Biochemist: The site centres on a target lysine, set in a loop and met by two phenylalanines and an aspartate from the binder. The target is the ribonuclease P protein component from Nevskia, possibly just one domain of it, and the binder is a nanobody.

Target sequence: MHARAQLQRRVRIRQPAEFKQAFAKGFRITRTPLAAVCRPNNGTDHARLGLAIARKAAPRAVDRNRIKRQIRENFRHNQQRLPAVDLVFYGTPGLHGMNNEQLRATLAEIWLKVIDRCGGYTSYSSDSSAPTSAS

Starting nanobody: QVKLEESGGGLVQAGGSLRLSCAASGSTDGLFSMGWFRQAPGKEREFVADIFSFDGSTYYADSVKGRFTIYRDNYKNTVYLQMNSLKPEDTAVYYCNAYDVITGRDYWGQGTQVTVSS

This is the structural model for those sequences.
């Protein structure tokens, strides 16, 4: 019961101010018709996820739910390698036309971009990089 | 809970212009986008235009691109649709739509009739 509980509240962006700050302070990653904004240095020790999949991007509820589920699942599987960023996913018209294979491939590209740009990565632990200095 | 109130519909001759307005009230802090859909008799409701609240990006249906312009007044939580070069096929009930990221719901106005006569 360990991993699922952690994904619920700790890893979700839930307040209007948090969405606003992601857009104000973040950078955009566009893979039309899917897009994300990524705000680094979110003040936590982990990545957080927000979803804004509106009817204009996917008119039918079944498509919105499918897309949301794919994003949540993929985020959960990649969460441990992501830096402490807030990620808000949204779509433009035509998002419903992406099948699950396309969604997974696009998400993989987005994770790599997040790690590259914010990966302070990640510096991480990383053995190869400059010293870690979060902030 | 967001309330949307449209205004500005009416009768206009082909080639003419109208401006629709939609004012949002209630708990508006979570509004991610506002926009317009339309529905002609016997047809499905279709997307017209949208504007993102947080960055002002706009999106248009191909059938209205270049003729319609969506813009907002952030201080009033009001979105406008300027409709130019109107055609009879633009005749429809126009619905304001807003998406709220906190509730995860789309909200709708009651609609305003636009009729374009030949």
């Amino acid at each position: 019961m360990h991993a699922r509980a952690q994904l619920q509240r700790r890893v979700r962006i839930r307040q209007p101010a948090e969405f606003k700050q992601a857009f104000a302070k973040g950078f955009r990653i566009t893979r039309t018709p899917l897009a994300a904004v990524c705000r680094p240095n979110n003040g936590t020790d982990h990545a957080r996820l927000g979803l804004a999949i509106a009817r204009k991007a996917a008119p039918r509820a079944v498509d919105r739910n499918r897309i949301k589920r794919q994003i949540r699942e993929n985020f959960r599987h990649n969460q441990q390698r992501l830096p402490a960023v807030d990620l808000v996913f949204y779509g433009t018209p035509g998002l419903h036309g992406m099948n699950n294979e396309q969604l997974r491939a696009t998400l993989a590209e987005i994770w790599l971009k997040v790690i590259d740009r914010c990966g302070g990565y990640t510096s991480y632990s990383s053995d190869s990089s400059a010293p870690t200095s979060a902030s | 809970q967001v309330k949307l109130e449209e205004s500005g519909g009416g009768l206009v001759q082909a080639g003419g212009s109208l401006r629709l307005s939609c004012a949002a009230s209630g708990s508006t802090d979570g509004l991610f986008s506002m926009g317009w859909f339309r529905q002609a008799p016997g047809k499905e409701r279709e997307f017209v235009a949208d504007i993102f609240s947080f960055d002002g990006s706009t999106y248009y249906a191909d059938s209205v691109k270049g003729r319609f312009t969506i813009y907002r007044d952030n201080y009033k939580n009001t979105v406008y649709l300027q409709m130019n070069s109107l055609k009879p096929e633009d005749t429809a009930v126009y619905y304001c739509n807003a998406y709220d990221v906190i509730t995860g719901r789309d909200y709708w106005g009651q609609g305003t009739q636009v009729t374009v006569s030949s």

Structural biologist: That lysine is the target's Lys56, counting straight along each chain without antibody numbering. Nearby, the target's helical Phe19 and Phe23 join its Ala52 and Tyr90 in a largely nonpolar surface. All structures and binding changes here are computed, with no measurement to confirm them.

Biochemist: Start with the binder's Phe54 to Tyr, in CDR2. Does it leave binding unchanged?

Structural biologist: No, predicted binding goes up, making this mutant the running best. Either ring rests against the target's Phe19, Lys20 and Phe23, while the binder's Ser33 loses a hydrogen bond to target Lys56. A hydroxyl might suit the polar surroundings of Lys20, but the contacts don't explain the gain.

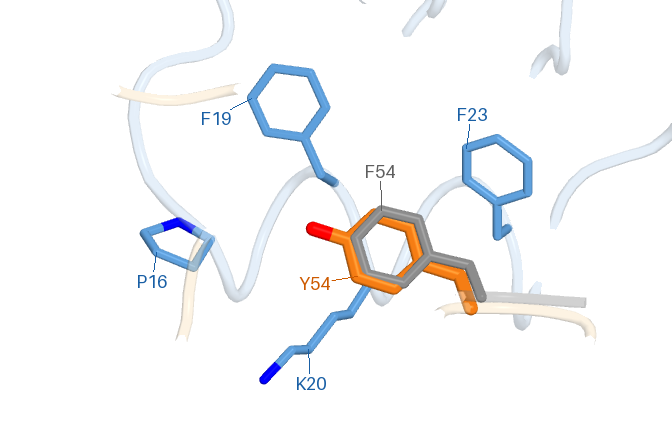
Phe54 to Tyr beside target Pro16, Phe19, Lys20 and Phe23, with the old side chain gray, the new one orange and target residues blue. The close-ups each come from a single predicted structure, whose polar contacts are dashed; a bond that most other predictions lack is treated as absent in the text.

Biochemist: Sort Gly30 to Ser, in CDR1: stronger binder, weaker binder or no change?

Structural biologist: Stronger, by prediction, so it is carried forward. Glycine only grazes the target's Pro16, whereas serine settles against it, and the binder's Asp55 also reaches target Phe23. A small side chain probably fills spare room and may steady the loop.

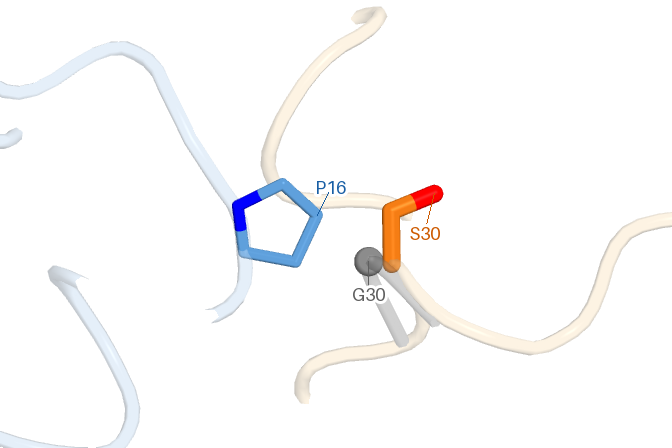
Gly30 to Ser beside target Pro16.

Biochemist: Is Ser33 to Tyr, also in CDR1, a neutral change?

Structural biologist: No, it's predicted to be very detrimental, and Ser33 stays. Serine has no lasting contact in the running best. Tyrosine reaches the target's Ala54 and Lys56, but the binder's Phe52 loses target Tyr90 and its Asp55 loses target Phe23. In this setting, fitting the ring seems to disturb CDR2.

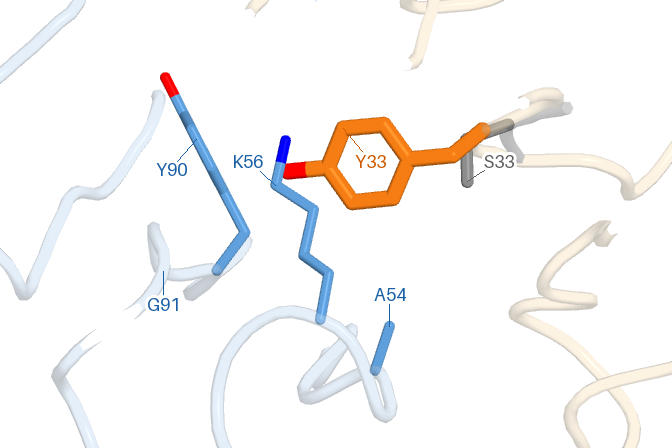
Ser33 to Tyr with target Ala54, Lys56, Tyr90 and Gly91.

Biochemist: Does binding hold steady with Ser57 to Arg, in CDR2?

Structural biologist: No, computed binding goes down, so the edit is dropped. Serine makes no consistent contact, while arginine lies against the target's Arg28. Repulsion between the two positive charges is the likely cost.

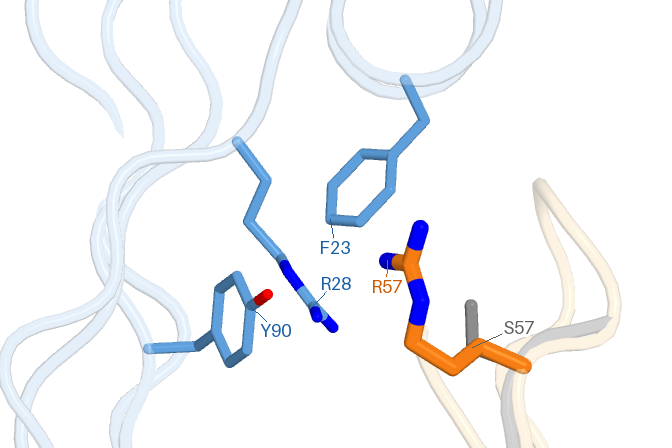
Ser57 to Arg with target Phe23, Arg28 and Tyr90.

Biochemist: Where would you place a mutant combining Leu31 to Ile in CDR1 with Phe52 to Leu and Ser53 to Leu in CDR2?

Structural biologist: Among the stronger binders, as modelled, and all three edits join the running best. The binder's Leu52 keeps the contact that phenylalanine makes with target Tyr90. Its positions 31 and 53 have no stable target contact before or after. The contacts leave the gain unexplained, and no single edit can take the credit.

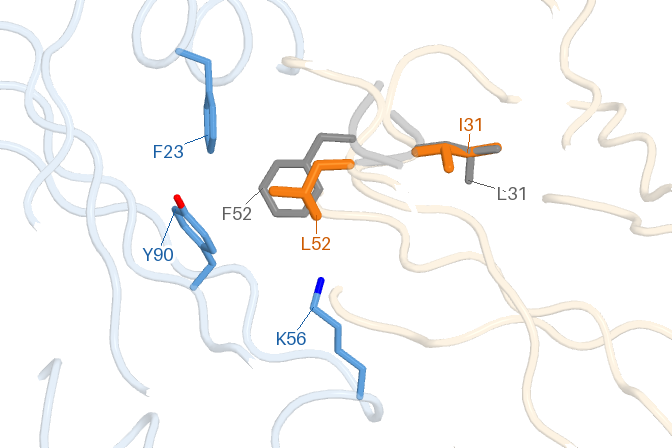
Phe52 to Leu and Leu31 to Ile with target Phe23, Lys56 and Tyr90.

Biochemist: On that background, is Ser33 to Tyr neutral?

Structural biologist: No, here it's predicted to be beneficial, and it is kept. Where serine has no steady partner, tyrosine again meets the target's Ala54 and Lys56, and now also hydrogen-bonds to the backbone of target Gly91. The binder's Leu52 keeps target Tyr90 and gains Phe23. Perhaps leucine leaves room that Phe52 denies the ring, though any of the three preceding edits could matter. An edit's value can depend on its neighbours.

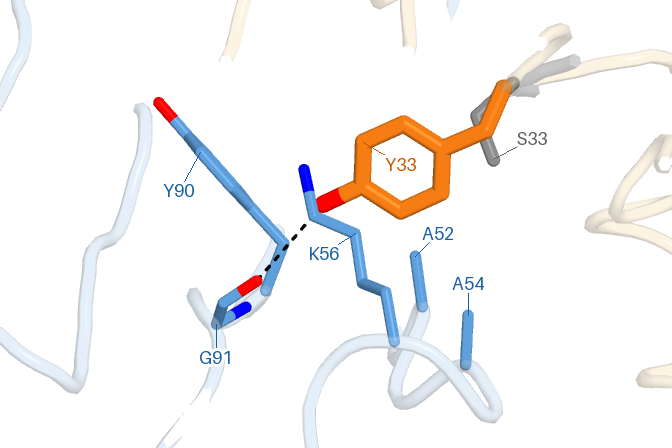
Ser33 to Tyr with target Ala52, Ala54, Lys56, Tyr90 and Gly91.

Biochemist: Do Tyr33 to Gln, Asp50 to Glu and Tyr54 to Arg together leave binding as it is?

Structural biologist: No, predicted binding falls sharply, and none is kept. The mutant has no reliable bound pose, so only the old contacts can guide us. It gives up the ring beside target Ala54 and Lys56, lengthens the CDR2 acid that forms a salt bridge with Lys56, and swaps the ring on target Phe19, Lys20 and Phe23 for a positive charge. Any of these could hurt.

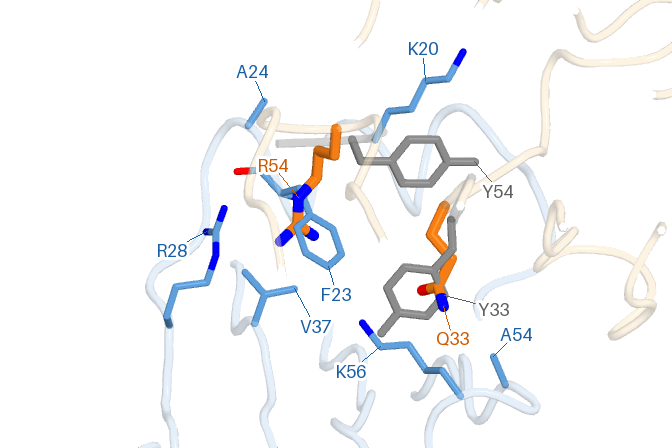
Tyr33 to Gln and Tyr54 to Arg, laid onto the earlier design's pose, with target residues including Lys20, Phe23, Arg28, Ala54 and Lys56.

Biochemist: Stronger, weaker or no change for Leu52 to Ala?

Structural biologist: Much weaker, by prediction, so leucine stays. It touches the target's Phe23 and Tyr90, and alanine holds neither. The binder's Phe32 trades target Ala52 and Tyr90 for Phe19, and its Tyr33 loses Lys56. A new hydrogen bond from binder Tyr99 to the target's Ile53 backbone doesn't compensate. Position 52 seems to need enough nonpolar bulk to reach the target and support its neighbours.

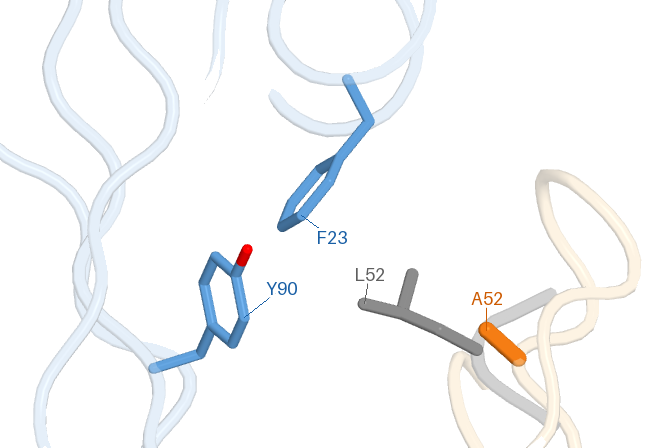
Leu52 to Ala with target Phe23 and Tyr90.

Biochemist: Would you call Phe32 to Val, in CDR1, neutral?

Structural biologist: No, it's computed to be detrimental and is set aside. Phenylalanine spans the target's Phe23, Ala52 and Tyr90, while valine just brushes Phe23. The binder also loses Asp29's salt bridge to target Lys20, Tyr33's bond to Gly91 and Leu52's contact with Tyr90. Its Tyr99 gains a bond to the target's Ile53 backbone and its Asp106 a salt bridge to Arg55, but valine appears too short to fill the ring's place.

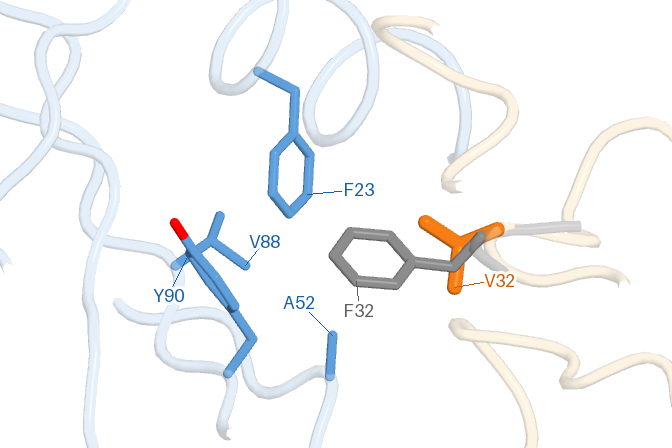
Phe32 to Val with target Phe23, Ala52, Val88 and Tyr90.

Biochemist: In CDR3, does Tyr99 to Trp leave binding unchanged?

Structural biologist: No, modelled binding drops steeply, and tyrosine remains. Both rings lie along the target's Ala52, Ile53 and Ala54, and the differences appear elsewhere. The binder's Phe32 loses target Tyr90 and its Tyr33 loses the Gly91 bond, although its Asp106 gains a salt bridge to Arg55. The larger ring may push CDR1 out of position.

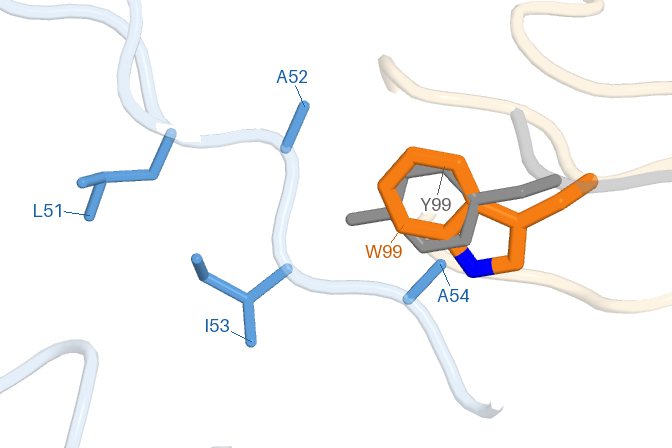
Tyr99 to Trp with target Leu51, Ala52, Ile53 and Ala54.

Biochemist: Which bin takes Val101 to Asp, also in CDR3?

Structural biologist: Far weaker binder, as predicted, so it isn't adopted. Valine nestles against the target's Phe19 and Ala52, and the mutant yields no trustworthy pose. Burying a carboxylate there would probably strip away its water without offering a charged partner.

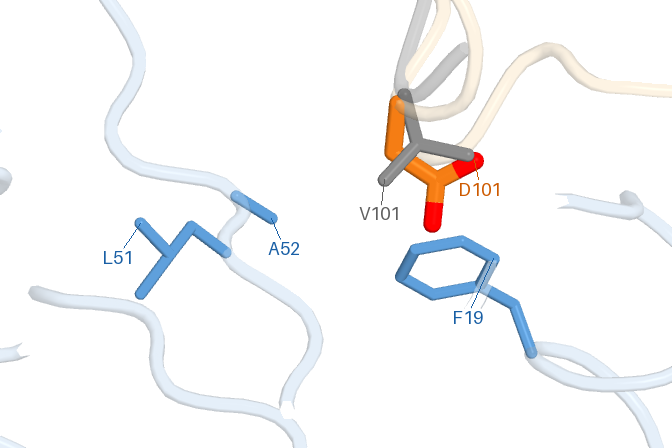
Val101 to Asp, laid onto the earlier design's pose, with target Phe19, Leu51 and Ala52.

Biochemist: Is Asp106 to Asn, in the same loop, neutral for binding?

Structural biologist: Yes, about neutral in the prediction, and the running best keeps aspartate. That residue leans on the target's Arg55 and hydrogen-bonds to its backbone, whereas asparagine only skims it. The binder's Tyr33 also loses its bond to target Gly91, and its Tyr99 loses Ile53. The charge seems dispensable, though the contacts don't show why these losses cost so little.

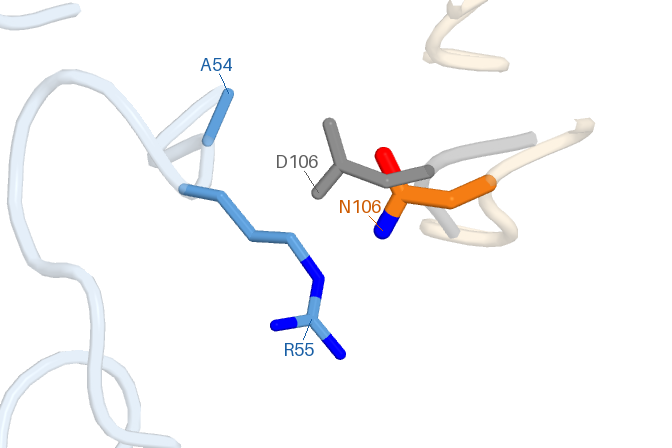
Asp106 to Asn with target Ala54 and Arg55.

Biochemist: Does binding stay the same with Tyr99 to Glu?

Structural biologist: No, expected binding goes down a long way, and the edit is discarded. Glutamate gives up the target's Ala52, Ile53 and Ala54 for a glancing contact with Arg55. The binder's Phe32 loses target Phe23 and Tyr90, and its Asp29 loses the Lys20 salt bridge, though Asp106 gains one to Arg55. Taken with the tryptophan mutant, this suggests that the spot suits an uncharged ring of about tyrosine's size.

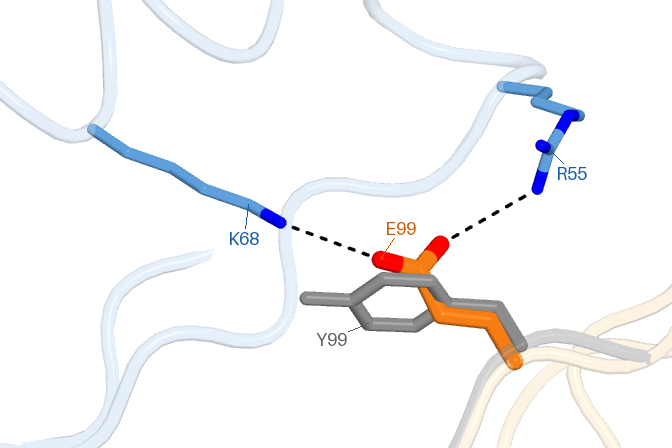
Tyr99 to Glu, with the old binder laid onto the new pose, near target Arg55 and Lys68.

Biochemist: How does Asp106 to Gln sort?

Structural biologist: As a much weaker binder by computation, so aspartate stays. No dependable pose emerges to show what replaces its contacts with the target's Arg55. Since asparagine is tolerated, lost charge alone is an unlikely cause, and glutamine's extra length may be the difficulty.

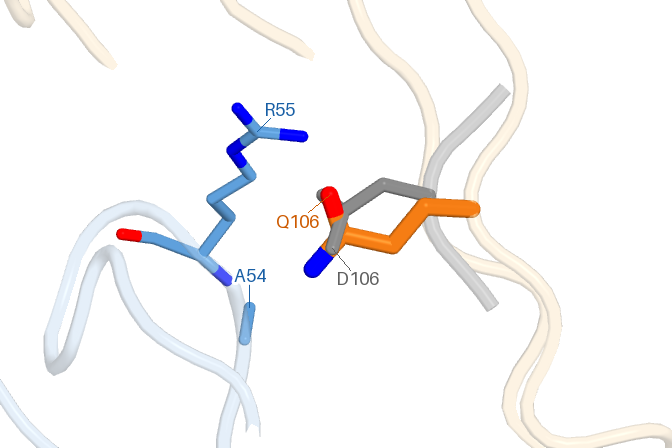
Asp106 to Gln, laid onto the earlier design's pose, with target Ala54 and Arg55.

Biochemist: Is Phe32 to Lys a neutral edit?

Structural biologist: No, it's predicted to be highly detrimental and isn't kept. The model cannot place this mutant with confidence. Lysine would presumably bring a charge into the nonpolar space that the ring fills among the target's Phe23, Ala52 and Tyr90.

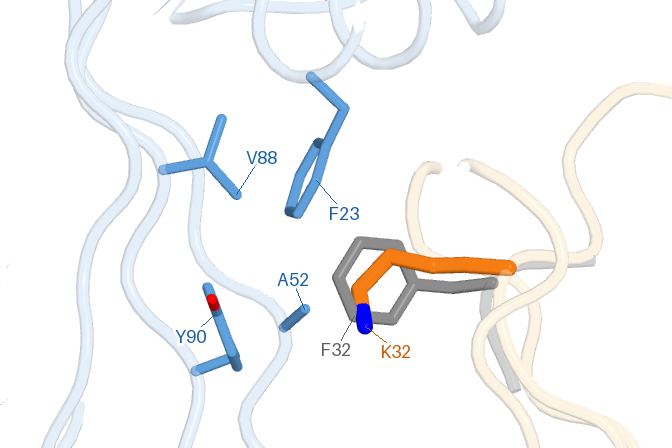
Phe32 to Lys, laid onto the earlier design's pose, with target Phe23, Ala52, Val88 and Tyr90.

Biochemist: Is binding unchanged by Phe32 to Leu, Tyr33 to Thr and Asp55 to Val together?

Structural biologist: No, predicted binding declines greatly, and the running best stands. The binder's Leu32 keeps only target Phe23, and its Thr33 holds none of tyrosine's contacts. Its Val55 touches target Phe23 and Ala24 but forfeits the salt bridge to Arg28. The binder's Asp29, Leu52 and Val101 also lose their links to target Lys20, Tyr90 and Ala52, respectively. The blame can't be apportioned among the three edits.

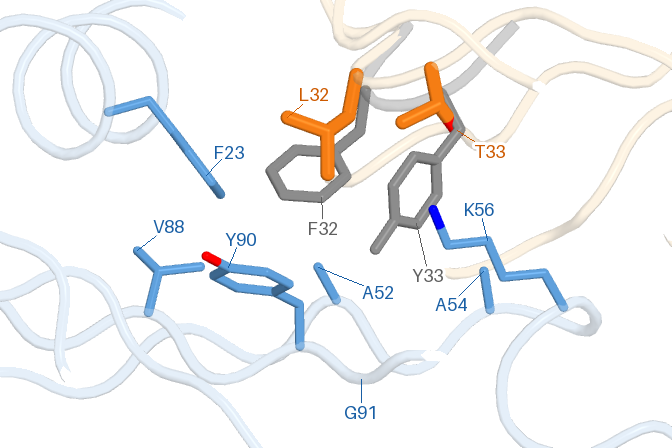
Phe32 to Leu and Tyr33 to Thr with target residues including Phe23, Ala52, Ala54, Lys56, Tyr90 and Gly91.

Biochemist: So which design is best overall?

Structural biologist: The one carrying Gly30 to Ser, Leu31 to Ile, Ser33 to Tyr, Phe52 to Leu, Ser53 to Leu and Phe54 to Tyr. It is predicted to bind far better than the starting nanobody, with a confidently modelled interface.

Final nanobody: QVKLEESGGGLVQAGGSLRLSCAASGSTDSIFYMGWFRQAPGKEREFVADILLYDGSTYYADSVKGRFTIYRDNYKNTVYLQMNSLKPEDTAVYYCNAYDVITGRDYWGQGTQVTVSS

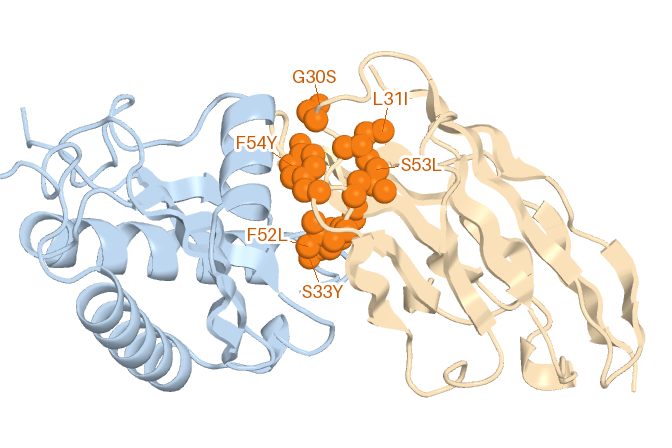
The whole final complex, with the target pale blue, the binder pale orange and side chains that differ from the start as orange spheres.

Biochemist: What does this target want from a binder?

Structural biologist: The predictions favor well-fitted nonpolar side chains over the target's Phe19, Phe23, Ala52 and Tyr90. On the binder, that means an aromatic ring at 32, leucine-like bulk at 52, tyrosine at 54 and a nonpolar residue such as valine at 101. Binder Tyr99 suits the target's Ala52 to Ala54 stretch, and Ser30 suits its Pro16. Tyrosine at binder position 33 is favored alongside Ile31, Leu52 and Leu53, but disfavored without that set.

Around this core, the binder's Asp29, Asp50 and Asp55 pair with the target's Lys20, Lys56 and Arg28, while framework Phe37, Phe47 and Trp108 cover target Arg55 and Lys56, although none of these is edited alone. Binder position 106 prefers a short polar side chain, aspartate or asparagine. The predictions argue against charges at binder positions 32, 99 and 101, small side chains at 32 or 52, extra size at 99 or 106, and a positive charge facing the target's Arg28.